# Side-chain requirements of a minibinder for a four-helix bundle protein

The target is a four-helix bundle protein from Candidatus Cloacimonadota, possibly a single domain of it: MANISELSIYHNALELSNKIWSICLKWNSFAQNTVGYQIVKAADSISANLAEGYGRFHIKDNIHFCYYSRGSLEETKDWLRKSKARKLISENTYHELSDEIIIIAKQLNKYITSLKKKLHQLSQSRTMNQETSTKPEVFTCSPG

The starting design is a 64-residue minibinder: NRRGRDSPALQAFYRVLRNLFGDEAERKRLLEEFKAAAQEEAEEASEEEREHLRDLYEFVKALV

In silico complex, binder last:
């Protein structure tokens, strides 16, 4: 079964980016080609970086992509502030999207912490498994 | 032993994600393609690698 945290963060990030896309579609061409381009790119990168990291085999690589995703989340926040200041979104829409970003940020930080703990545990396990003077092919096939 | 880079299984995984908003038949076909690639790679993989490939499959299966 897939980790519920990873699936939930990814799903919420996709929903946020799709909502932002729909909002931007209502803007005039100038706003679409300036603010719209930037905020959609930043918002789409939140989920894209999560997916890239999750596909990586090494947890350390996954953690780095989670940081990139967090950076994209912060960039999206900044573009939302500009969108509000430029009257491209209402005060209510700004607060709704900001609340969604806060949820994703909390989930992402908790996920990063869990990955760091897992990485530390793997490091401790390797330290405790340090004698190996025997042949390195002790395997039988195991059912999946 | 192409782990965490350009392995055929990981390429198929990203292909599923890239097409999440596509046609249902295509999404299902790409998911089966990933499953097959992951199973083939798992035959020579460590137990840790097999577990990760399974986790990736369950992740995209839930999205498709």
């Amino acid at each position: 079964m897939a980790n519920i945290s990873e699936l939930s963060i990814y799903h919420n990030a996709l929903e946020l980016s799709n909502k932002i896309w729909s909002i931007c579609l209502k803007w005039n061409s100038f706003a679409q080609n300036t603010v719209g381009y930037q905020i959609v790119k930043a918002a789409d990168s939140i989920s894209a970086n999560l997916a890239e990291g999750y596909g990586r085999f090494h947890i350390k690589d996954n953690i780095h992509f989670c940081y990139y995703s967090r950076g994209s989340l912060e960039e999206t926040k900044d573009w939302l502030r500009k969108s509000k200041a430029r009257k491209l979104i209402s005060e209510n829409t700004y607060h709704e999207l900001s609340d969604e970003i806060i949820i994703i940020a909390k989930q992402l930080n908790k996920y990063i912490t869990s990955l760091k703990k897992k990485l530390h545990q793997l490091s401790q396990s390797r330290t405790m498994n340090q004698e190996t003077s025997t042949k390195p092919e002790v395997f039988t096939c195991s059912p999946g | 032993n192409r782990r965490g880079r350009d392995s055929p299984a990981l390429q198929a995984f990203y292909r599923v994600l890239r097409n999440l908003f596509g046609d249902e038949a295509e999404r299902k076909r790409l998911l089966e393609e990933f499953k097959a690639a992951a199973q083939e790679e798992a035959e020579e993989a460590s137990e840790e690698e097999r577990e990760h490939l399974r986790d990736l499959y369950e992740f995209v299966k839930a999205l498709v």

The site combines helical target residues (Glu6, Leu7, Tyr10, Leu14, Ala51, Glu52, Tyr54 and Gly55) with loop residues (Met1, Ala2, Arg56, Phe57 and His58). The binder approaches it mainly through helices 1 and 3. All structures and binding effects described here are computed, not measured.

Each variant derives from the current lead, the best design up to that point. Below, target residues are labelled as such, and all others belong to the binder.

## 1. Helix 3

The first variant combines Glu49→Arg, Arg54→Asn and Glu58→Pro. Only Glu49 has a steady partner, target Phe57.

This variant is predicted to be a far weaker binder, and the starting design remains the current lead. No reliable binding arrangement emerges. Proline lacks a backbone amide hydrogen and may disrupt helix 3, although the other mutations could also contribute.

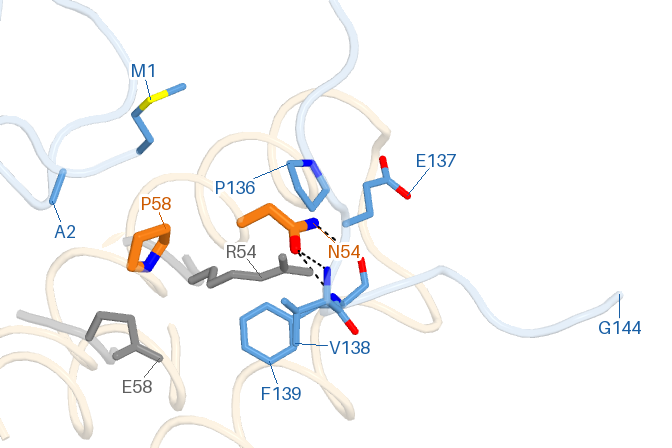
Arg54→Asn and Glu58→Pro near target Met1, Ala2 and Pro136 to Phe139, with old side chains gray, new ones orange and target residues blue. The close-ups each come from a single predicted structure, whose polar contacts are dashed; the description keeps to bonds found in a majority of the models.

## 2. Amino-terminal loop and helices 1 and 3

Gly4→Trp alters a loop residue without a steady partner. Leu10→Asn and Leu63→Tyr replace leucines resting, respectively, on target Gly55 and on target Leu7 and Tyr10.

Together they greatly weaken predicted binding and are discarded. The binder's placement becomes uncertain, possibly because polar asparagine and bulky tyrosine fit poorly where leucine provides nonpolar packing.

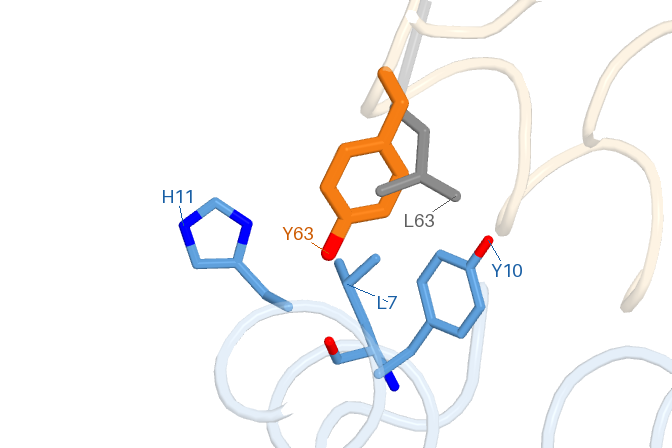
Leu63→Tyr beside target Leu7, Tyr10 and His11, with the variant superimposed on the earlier pose.

## 3. Central loop and helix 3

Leu20→Tyr changes a loop residue lying against target Tyr10, while Glu49→Gly removes a side chain touching target Phe57.

The pair hinders modelled binding and is not kept. Again, no dependable pose is found. Glycine sacrifices packing and tends to destabilize helices, while tyrosine may be too large for position 20.

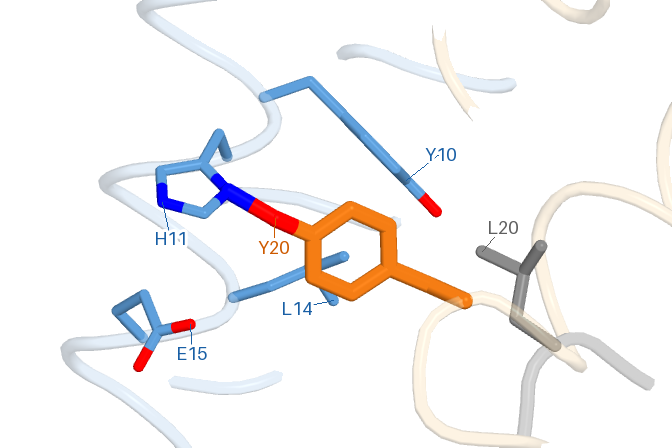
Leu20→Tyr near target Tyr10, His11 and Leu14.

## 4. Amino-terminal loop

Arg3→Leu and Arg5→Pro replace two arginines, neither of which contacts the target consistently.

Computed affinity improves, and this variant becomes the current lead. Leu3 settles against target Phe57 and Pro5 grazes target Arg56, although His52 loses its hydrogen bond to the backbone of target Tyr54. The gain plausibly reflects nonpolar cover for the aromatic ring, a stiffer loop and less positive charge near target Arg56.

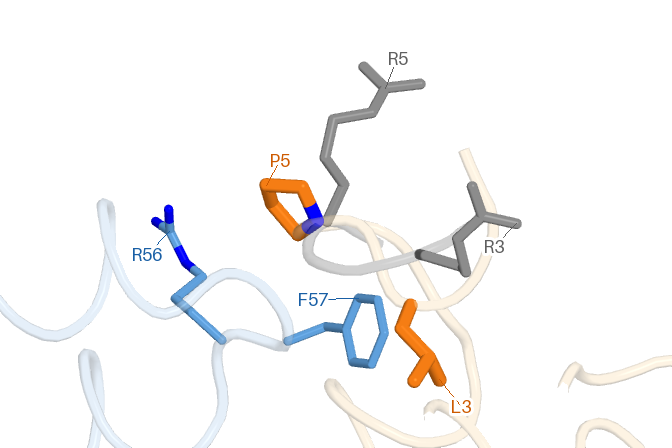
Arg3→Leu and Arg5→Pro beside target Arg56 and Phe57.

## 5. Amino terminus and helix 1

Asn1→Asp, Leu10→Thr and Tyr14→Phe come next. Asn1 brushes target His58 and Leu10 covers target Gly55. Tyr14 lies over target Glu52 and Gly55, hydrogen-bonding to the former's backbone.

The combination is predicted to be roughly neutral and is not adopted. Asp1 hydrogen-bonds to target His58 and Pro5 packs against target Arg56, but Thr10 makes only slight contact and His52 loses its bond to the backbone of target Arg56. Phe14 retains the packing without the hydrogen bond, suggesting that the ring matters more than the hydroxyl, though gains and losses may cancel.

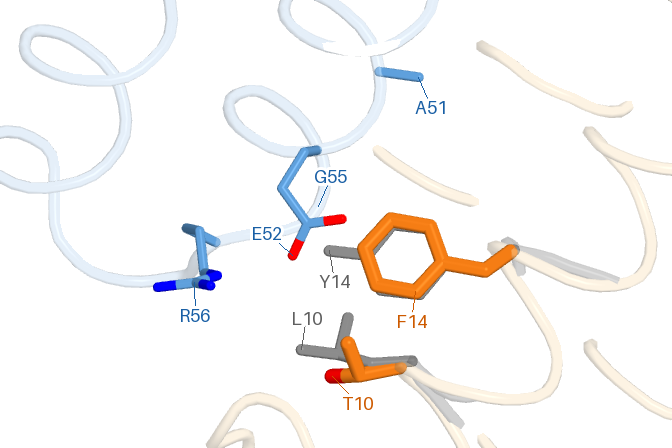
Tyr14→Phe and Leu10→Thr near target Ala51, Glu52, Gly55 and Arg56.

## 6. Two loops and helix 3

This variant carries Leu3→Met, Leu20→Phe and Asp55→Asn. Leu3 meets target Phe57, Leu20 meets target Tyr10, and Asp55 skims target Met1 and Tyr54.

It is expected to grip the target less tightly and is set aside. Met3 preserves its contact, Asn55 skims only target Tyr54, and Glu48 gains a salt bridge with target Arg126. Phe20 leaves target Tyr10 for target Leu14. Given variant 3, an aromatic ring may suit position 20 less well than leucine.

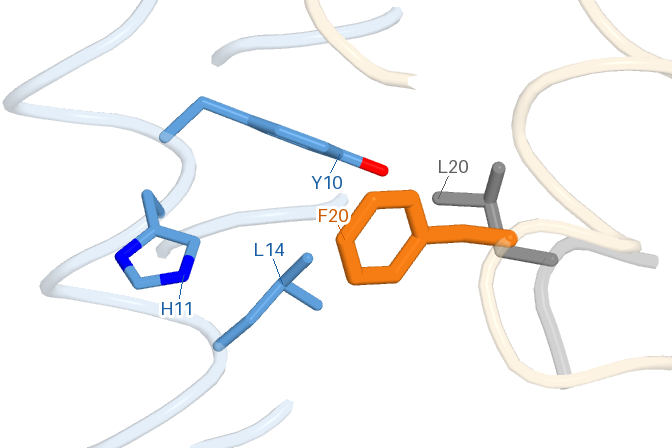
Leu20→Phe near target Tyr10, His11 and Leu14.

## 7. Helices 1 and 2

Leu10→Ile and Leu17→Met alter helix 1, where Leu10 contacts target Gly55 and Leu17 contacts target Tyr10 and Ala51. Ala37→Ile, in helix 2, changes a residue with no steady target contact.

The variant is predicted to be a much stronger binder and becomes the current lead. Met17 keeps both partners, Ile10 only grazes target Gly55, and Ile37 stays off the interface. Phe13 gains packing with target Tyr54 and Pro5 with target Arg56, which His52 releases. Flexible methionine may fit the surface better, or the isoleucines may improve the binder's core; their contributions cannot be separated.

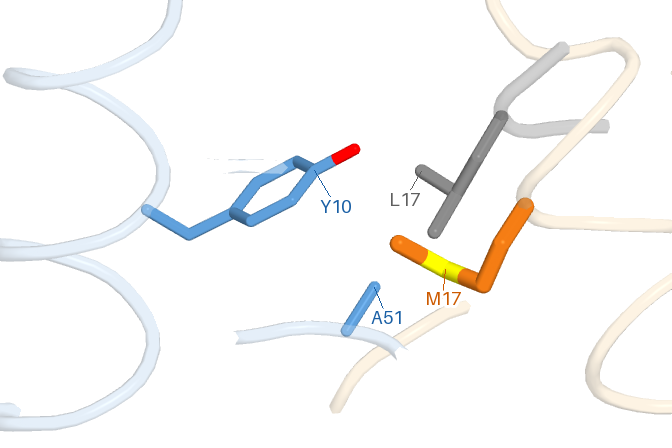
Leu17→Met beside target Tyr10 and Ala51.

## 8. Amino-terminal loop

Leu3→Arg and Pro5→Arg restore the original arginines at positions now packed against target Phe57 and Arg56, respectively.

The reversion weakens predicted binding, so Leu3 and Pro5 stay. The pose shifts, and Arg3 scarcely reaches target Phe57. Arg5 forms a salt bridge with target Glu52 but lies against the like-charged target Arg56. Repulsion and lost nonpolar packing probably outweigh the bridge, consistent with variant 4.

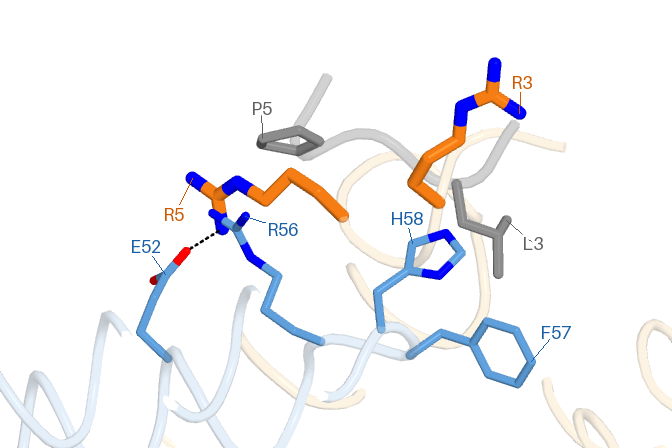
Pro5→Arg and Leu3→Arg near target Glu52, Arg56, Phe57 and His58.

## 9. Helix 3

Glu47→Lys, Glu51→Gly and Leu53→Met lie at the interface's margin. Glu47 brushes target Thr134 and Leu53 brushes target Phe139, while Glu51 has no steady partner.

These mutations hinder computed binding and are dropped. None of the new residues engages the target steadily. The lost contacts are too light to explain much, but glycine may loosen the helix.

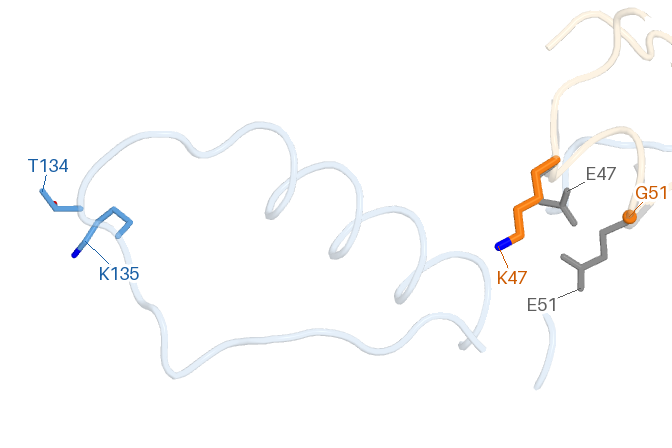
Glu47→Lys and Glu51→Gly near target Thr134 and Lys135.

## 10. Helix 3

Glu47→Asn, Leu53→Ala and Arg54→Ile change residues lightly touching the target's carboxy-terminal tail. Glu47 reaches target Thr134, Leu53 target Phe139, and Arg54 target Pro136, Val138 and Phe139.

Predicted affinity declines sharply, and the current lead stands. The pose moves and those contacts disappear. Their loss seems insufficient as an explanation; asparagine's low helix propensity or alanine's smaller size may compromise the binder's fold.

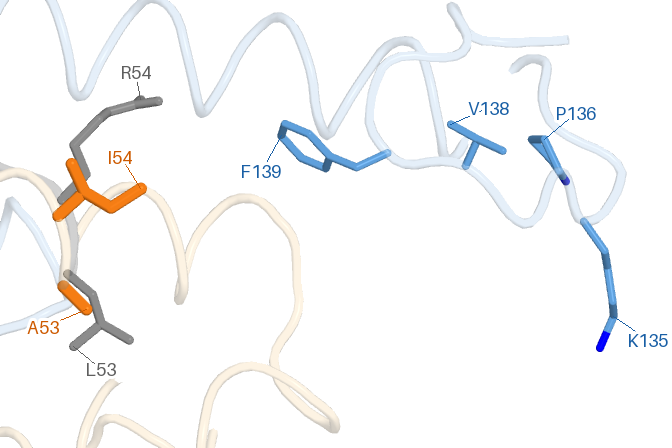
Arg54→Ile and Leu53→Ala near target Lys135, Pro136, Val138 and Phe139.

## 11. Central loop and helix 3

Asp23→Pro affects the loop after helix 1, while Glu47→Arg and Val60→Ala affect helix 3. Only Glu47 touches the target, lightly, at target Thr134.

The set is predicted to be beneficial and is carried forward as the current lead. None of the new residues has a steady target partner, the pose shifts, and Phe13 loses target Tyr54. Contacts therefore do not explain the gain, which might arise from a stiffer loop or adjusted helix packing.

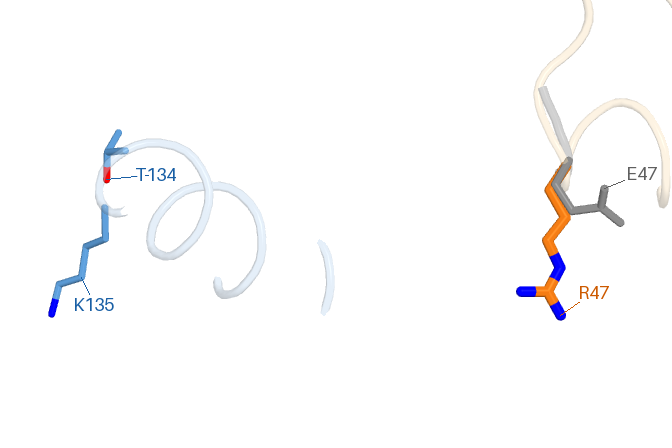
Glu47→Arg near target Thr134 and Lys135.

## 12. Helices 2 and 3

Glu26→Thr changes a helix 2 residue without steady target contact. Glu48→Asp shortens a side chain resting on target Phe57.

The modelled grip on the target loosens, and the variant is not retained. Asp48 keeps its partner, Thr26 has none, and Leu56 gains packing with target Tyr54. The contacts offer no clear cause, although both replacements favor helices less than glutamate does.

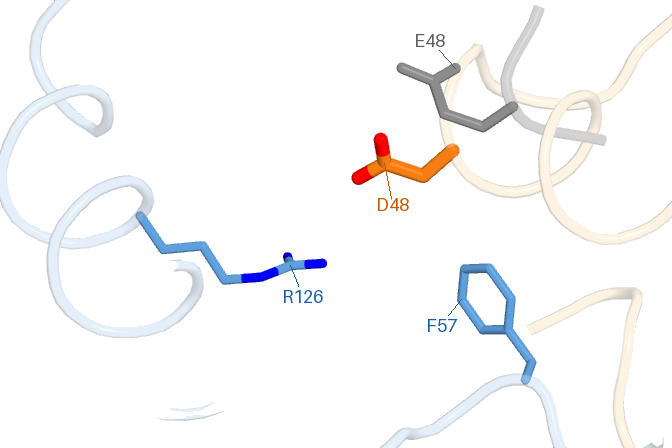
Glu48→Asp near target Phe57 and Arg126.

## 13. Helix 3

His52→Ser replaces a residue that stacks against target Phe57 and hydrogen-bonds to the backbone of target Gly55. Leu63→Asp alters the contact with target Leu7 and Tyr10.

This variant is predicted to be a far weaker binder and is discarded. It has no well-defined pose. Serine is probably too short to replace histidine, and aspartate would bring a charge onto a hydrophobic patch.

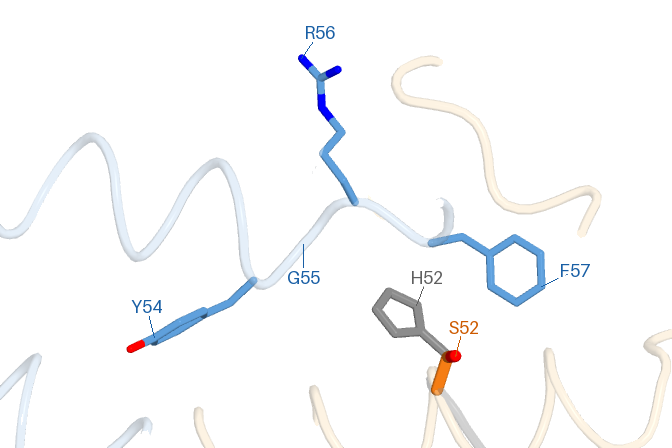
His52→Ser near target Tyr54 to Phe57, with the variant superimposed on the earlier pose.

## 14. Helix 1, central loop and helix 3

Tyr14→Asn replaces the ring over target Glu52 and Gly55. It accompanies Phe21→Leu and Glu48→Leu, at positions touching target Leu14 and Phe57, respectively.

The mutations greatly weaken computed binding and are not kept. Both leucines preserve their contacts, but Asn14 only brushes target Glu52, without the backbone hydrogen bond, and Pro5 loses target Arg56. Since phenylalanine is tolerated in variant 5, loss of the ring is the likeliest cause.

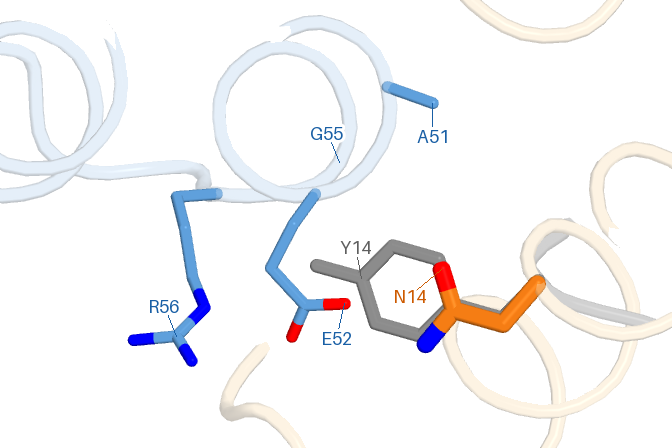
Tyr14→Asn near target Ala51, Glu52, Gly55 and Arg56.

## 15. Central loop and helix 3

Gly22→Gln, at a loop position lacking a steady partner, is paired with Glu48→Asp beside target Phe57.

The pair is approximately neutral for predicted binding, leaving the current lead in place. The pose shifts, but Asp48 still meets target Phe57 and Gln22 remains unengaged. Aspartate thus appears tolerable, which tentatively implicates Glu26→Thr in variant 12.

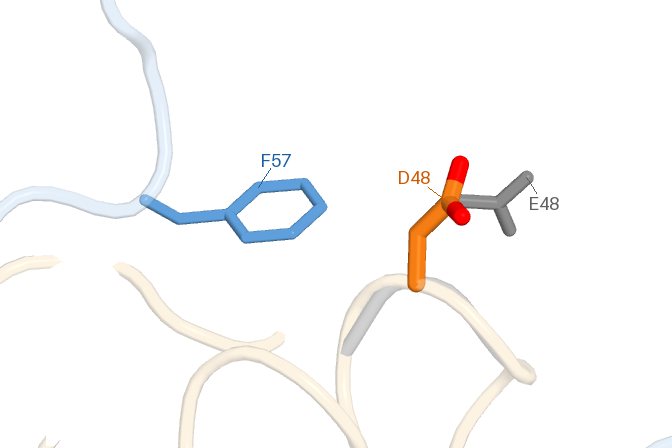
Glu48→Asp beside target Phe57, with the earlier binder superimposed on the new pose.

## 16. Central loop and helix 3

Phe21→Leu, Glu58→Asp and Leu63→Met are conservative mutations. Phe21 contacts target Leu14, Glu58 contacts target Met1 and Ala2, and Leu63 contacts target Leu7 and Tyr10.

Computed affinity is about on par with the current lead, which is retained. All these contacts survive a shift in pose, and Asp58 adds a hydrogen bond to the backbone of target Met1. Position 63 apparently accepts another aliphatic side chain, whereas the tyrosine and aspartate variants fare poorly.

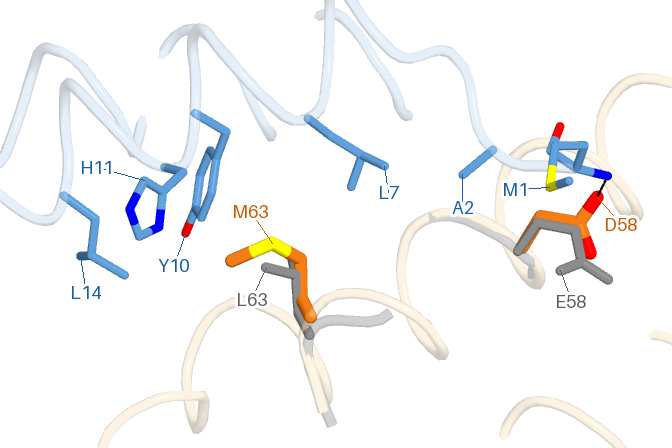
Glu58→Asp and Leu63→Met near target Met1, Ala2, Leu7 and Tyr10.

## 17. Amino-terminal loop and helix 1

Pro5→Val changes the contact with target Arg56. Phe13→Val and Tyr14→Ala replace the rings covering target Gly55, the latter also bonded to the backbone of target Glu52.

The combination is predicted to be strongly detrimental and is dropped. The binder cannot be placed reliably. Glycine leaves the target's backbone exposed to broad, flat side chains, and valine and alanine probably cannot cover it.

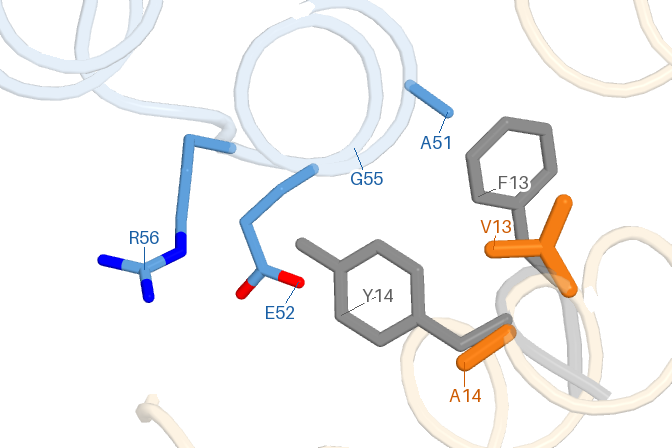
Tyr14→Ala and Phe13→Val near target Ala51, Glu52, Gly55 and Arg56, with the variant superimposed on the earlier pose.

## 18. Helix 3

His52→Tyr and Leu56→Ser replace residues contacting target Gly55, with His52 also meeting target Phe57. Ala62→Ile enlarges the side chain against target Leu7.

The variant is expected to grip far less tightly and is not adopted. No convincing pose remains. Tyrosine may not reproduce histidine's hydrogen-bond geometry, serine gives up nonpolar bulk, and isoleucine may crowd its partner.

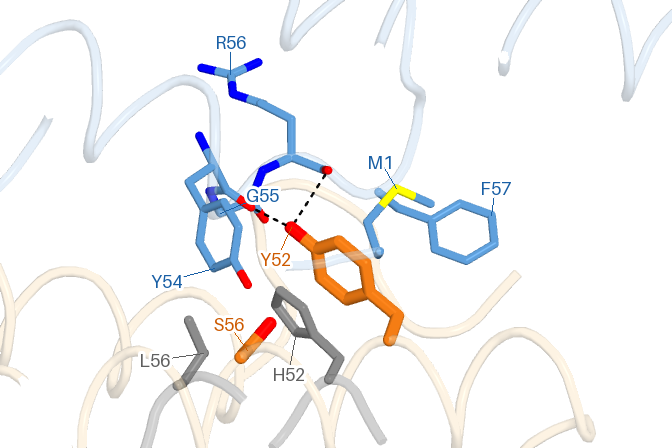
His52→Tyr and Leu56→Ser near target Met1 and Tyr54 to Phe57.

## The final design

Variant 11 is the overall best, with a confidently modelled interface and much stronger predicted binding than the starting design. It accumulates Arg3→Leu, Arg5→Pro, Leu10→Ile, Leu17→Met, Asp23→Pro, Ala37→Ile, Glu47→Arg and Val60→Ala.

Its sequence is: NRLGPDSPAIQAFYRVMRNLFGPEAERKRLLEEFKAIAQEEAEEASREEREHLRDLYEFAKALV

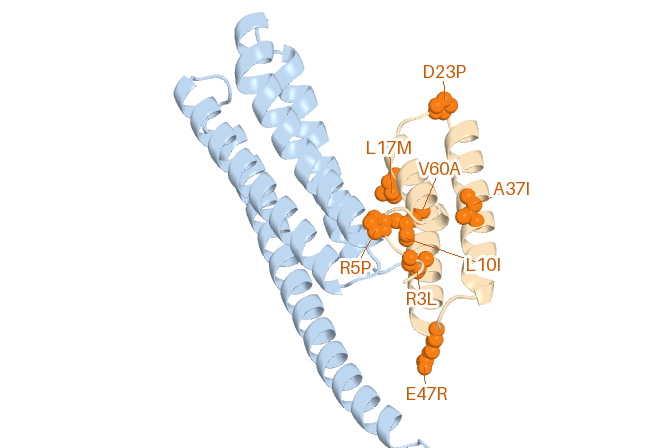
The final complex, with the target pale blue, the binder pale orange and side chains differing from the start as orange spheres.

## What the target asks of a binder

Because the mutations come in groups, preferences at single positions remain inferences. Around target Gly55, the predictions favor aromatic rings at positions 13 and 14, leucine at 56, and histidine at 52 to bond with the backbone. At the target's Arg56 and Phe57, they favor nonpolar Leu3 and Pro5, with Glu48, Glu49 and His52 also packing against the ring.

The hydrophobic surface formed by target Leu7, Tyr10, Leu14 and Ala51 is best matched in these models by Met17, Leu20, phenylalanine or leucine at 21, Ala62, and leucine or methionine at 63. Phe59 spans target Glu6, Leu7, Tyr10 and Tyr54, but its requirements are untested.

The predictions disfavor arginines in the loop beside target Arg56, small replacements for the rings over target Gly55, aromatics at 20, and charge or aromatic bulk at 63. They also argue against glycine or proline within helix 3, and against trading nonpolar packing for an added salt bridge.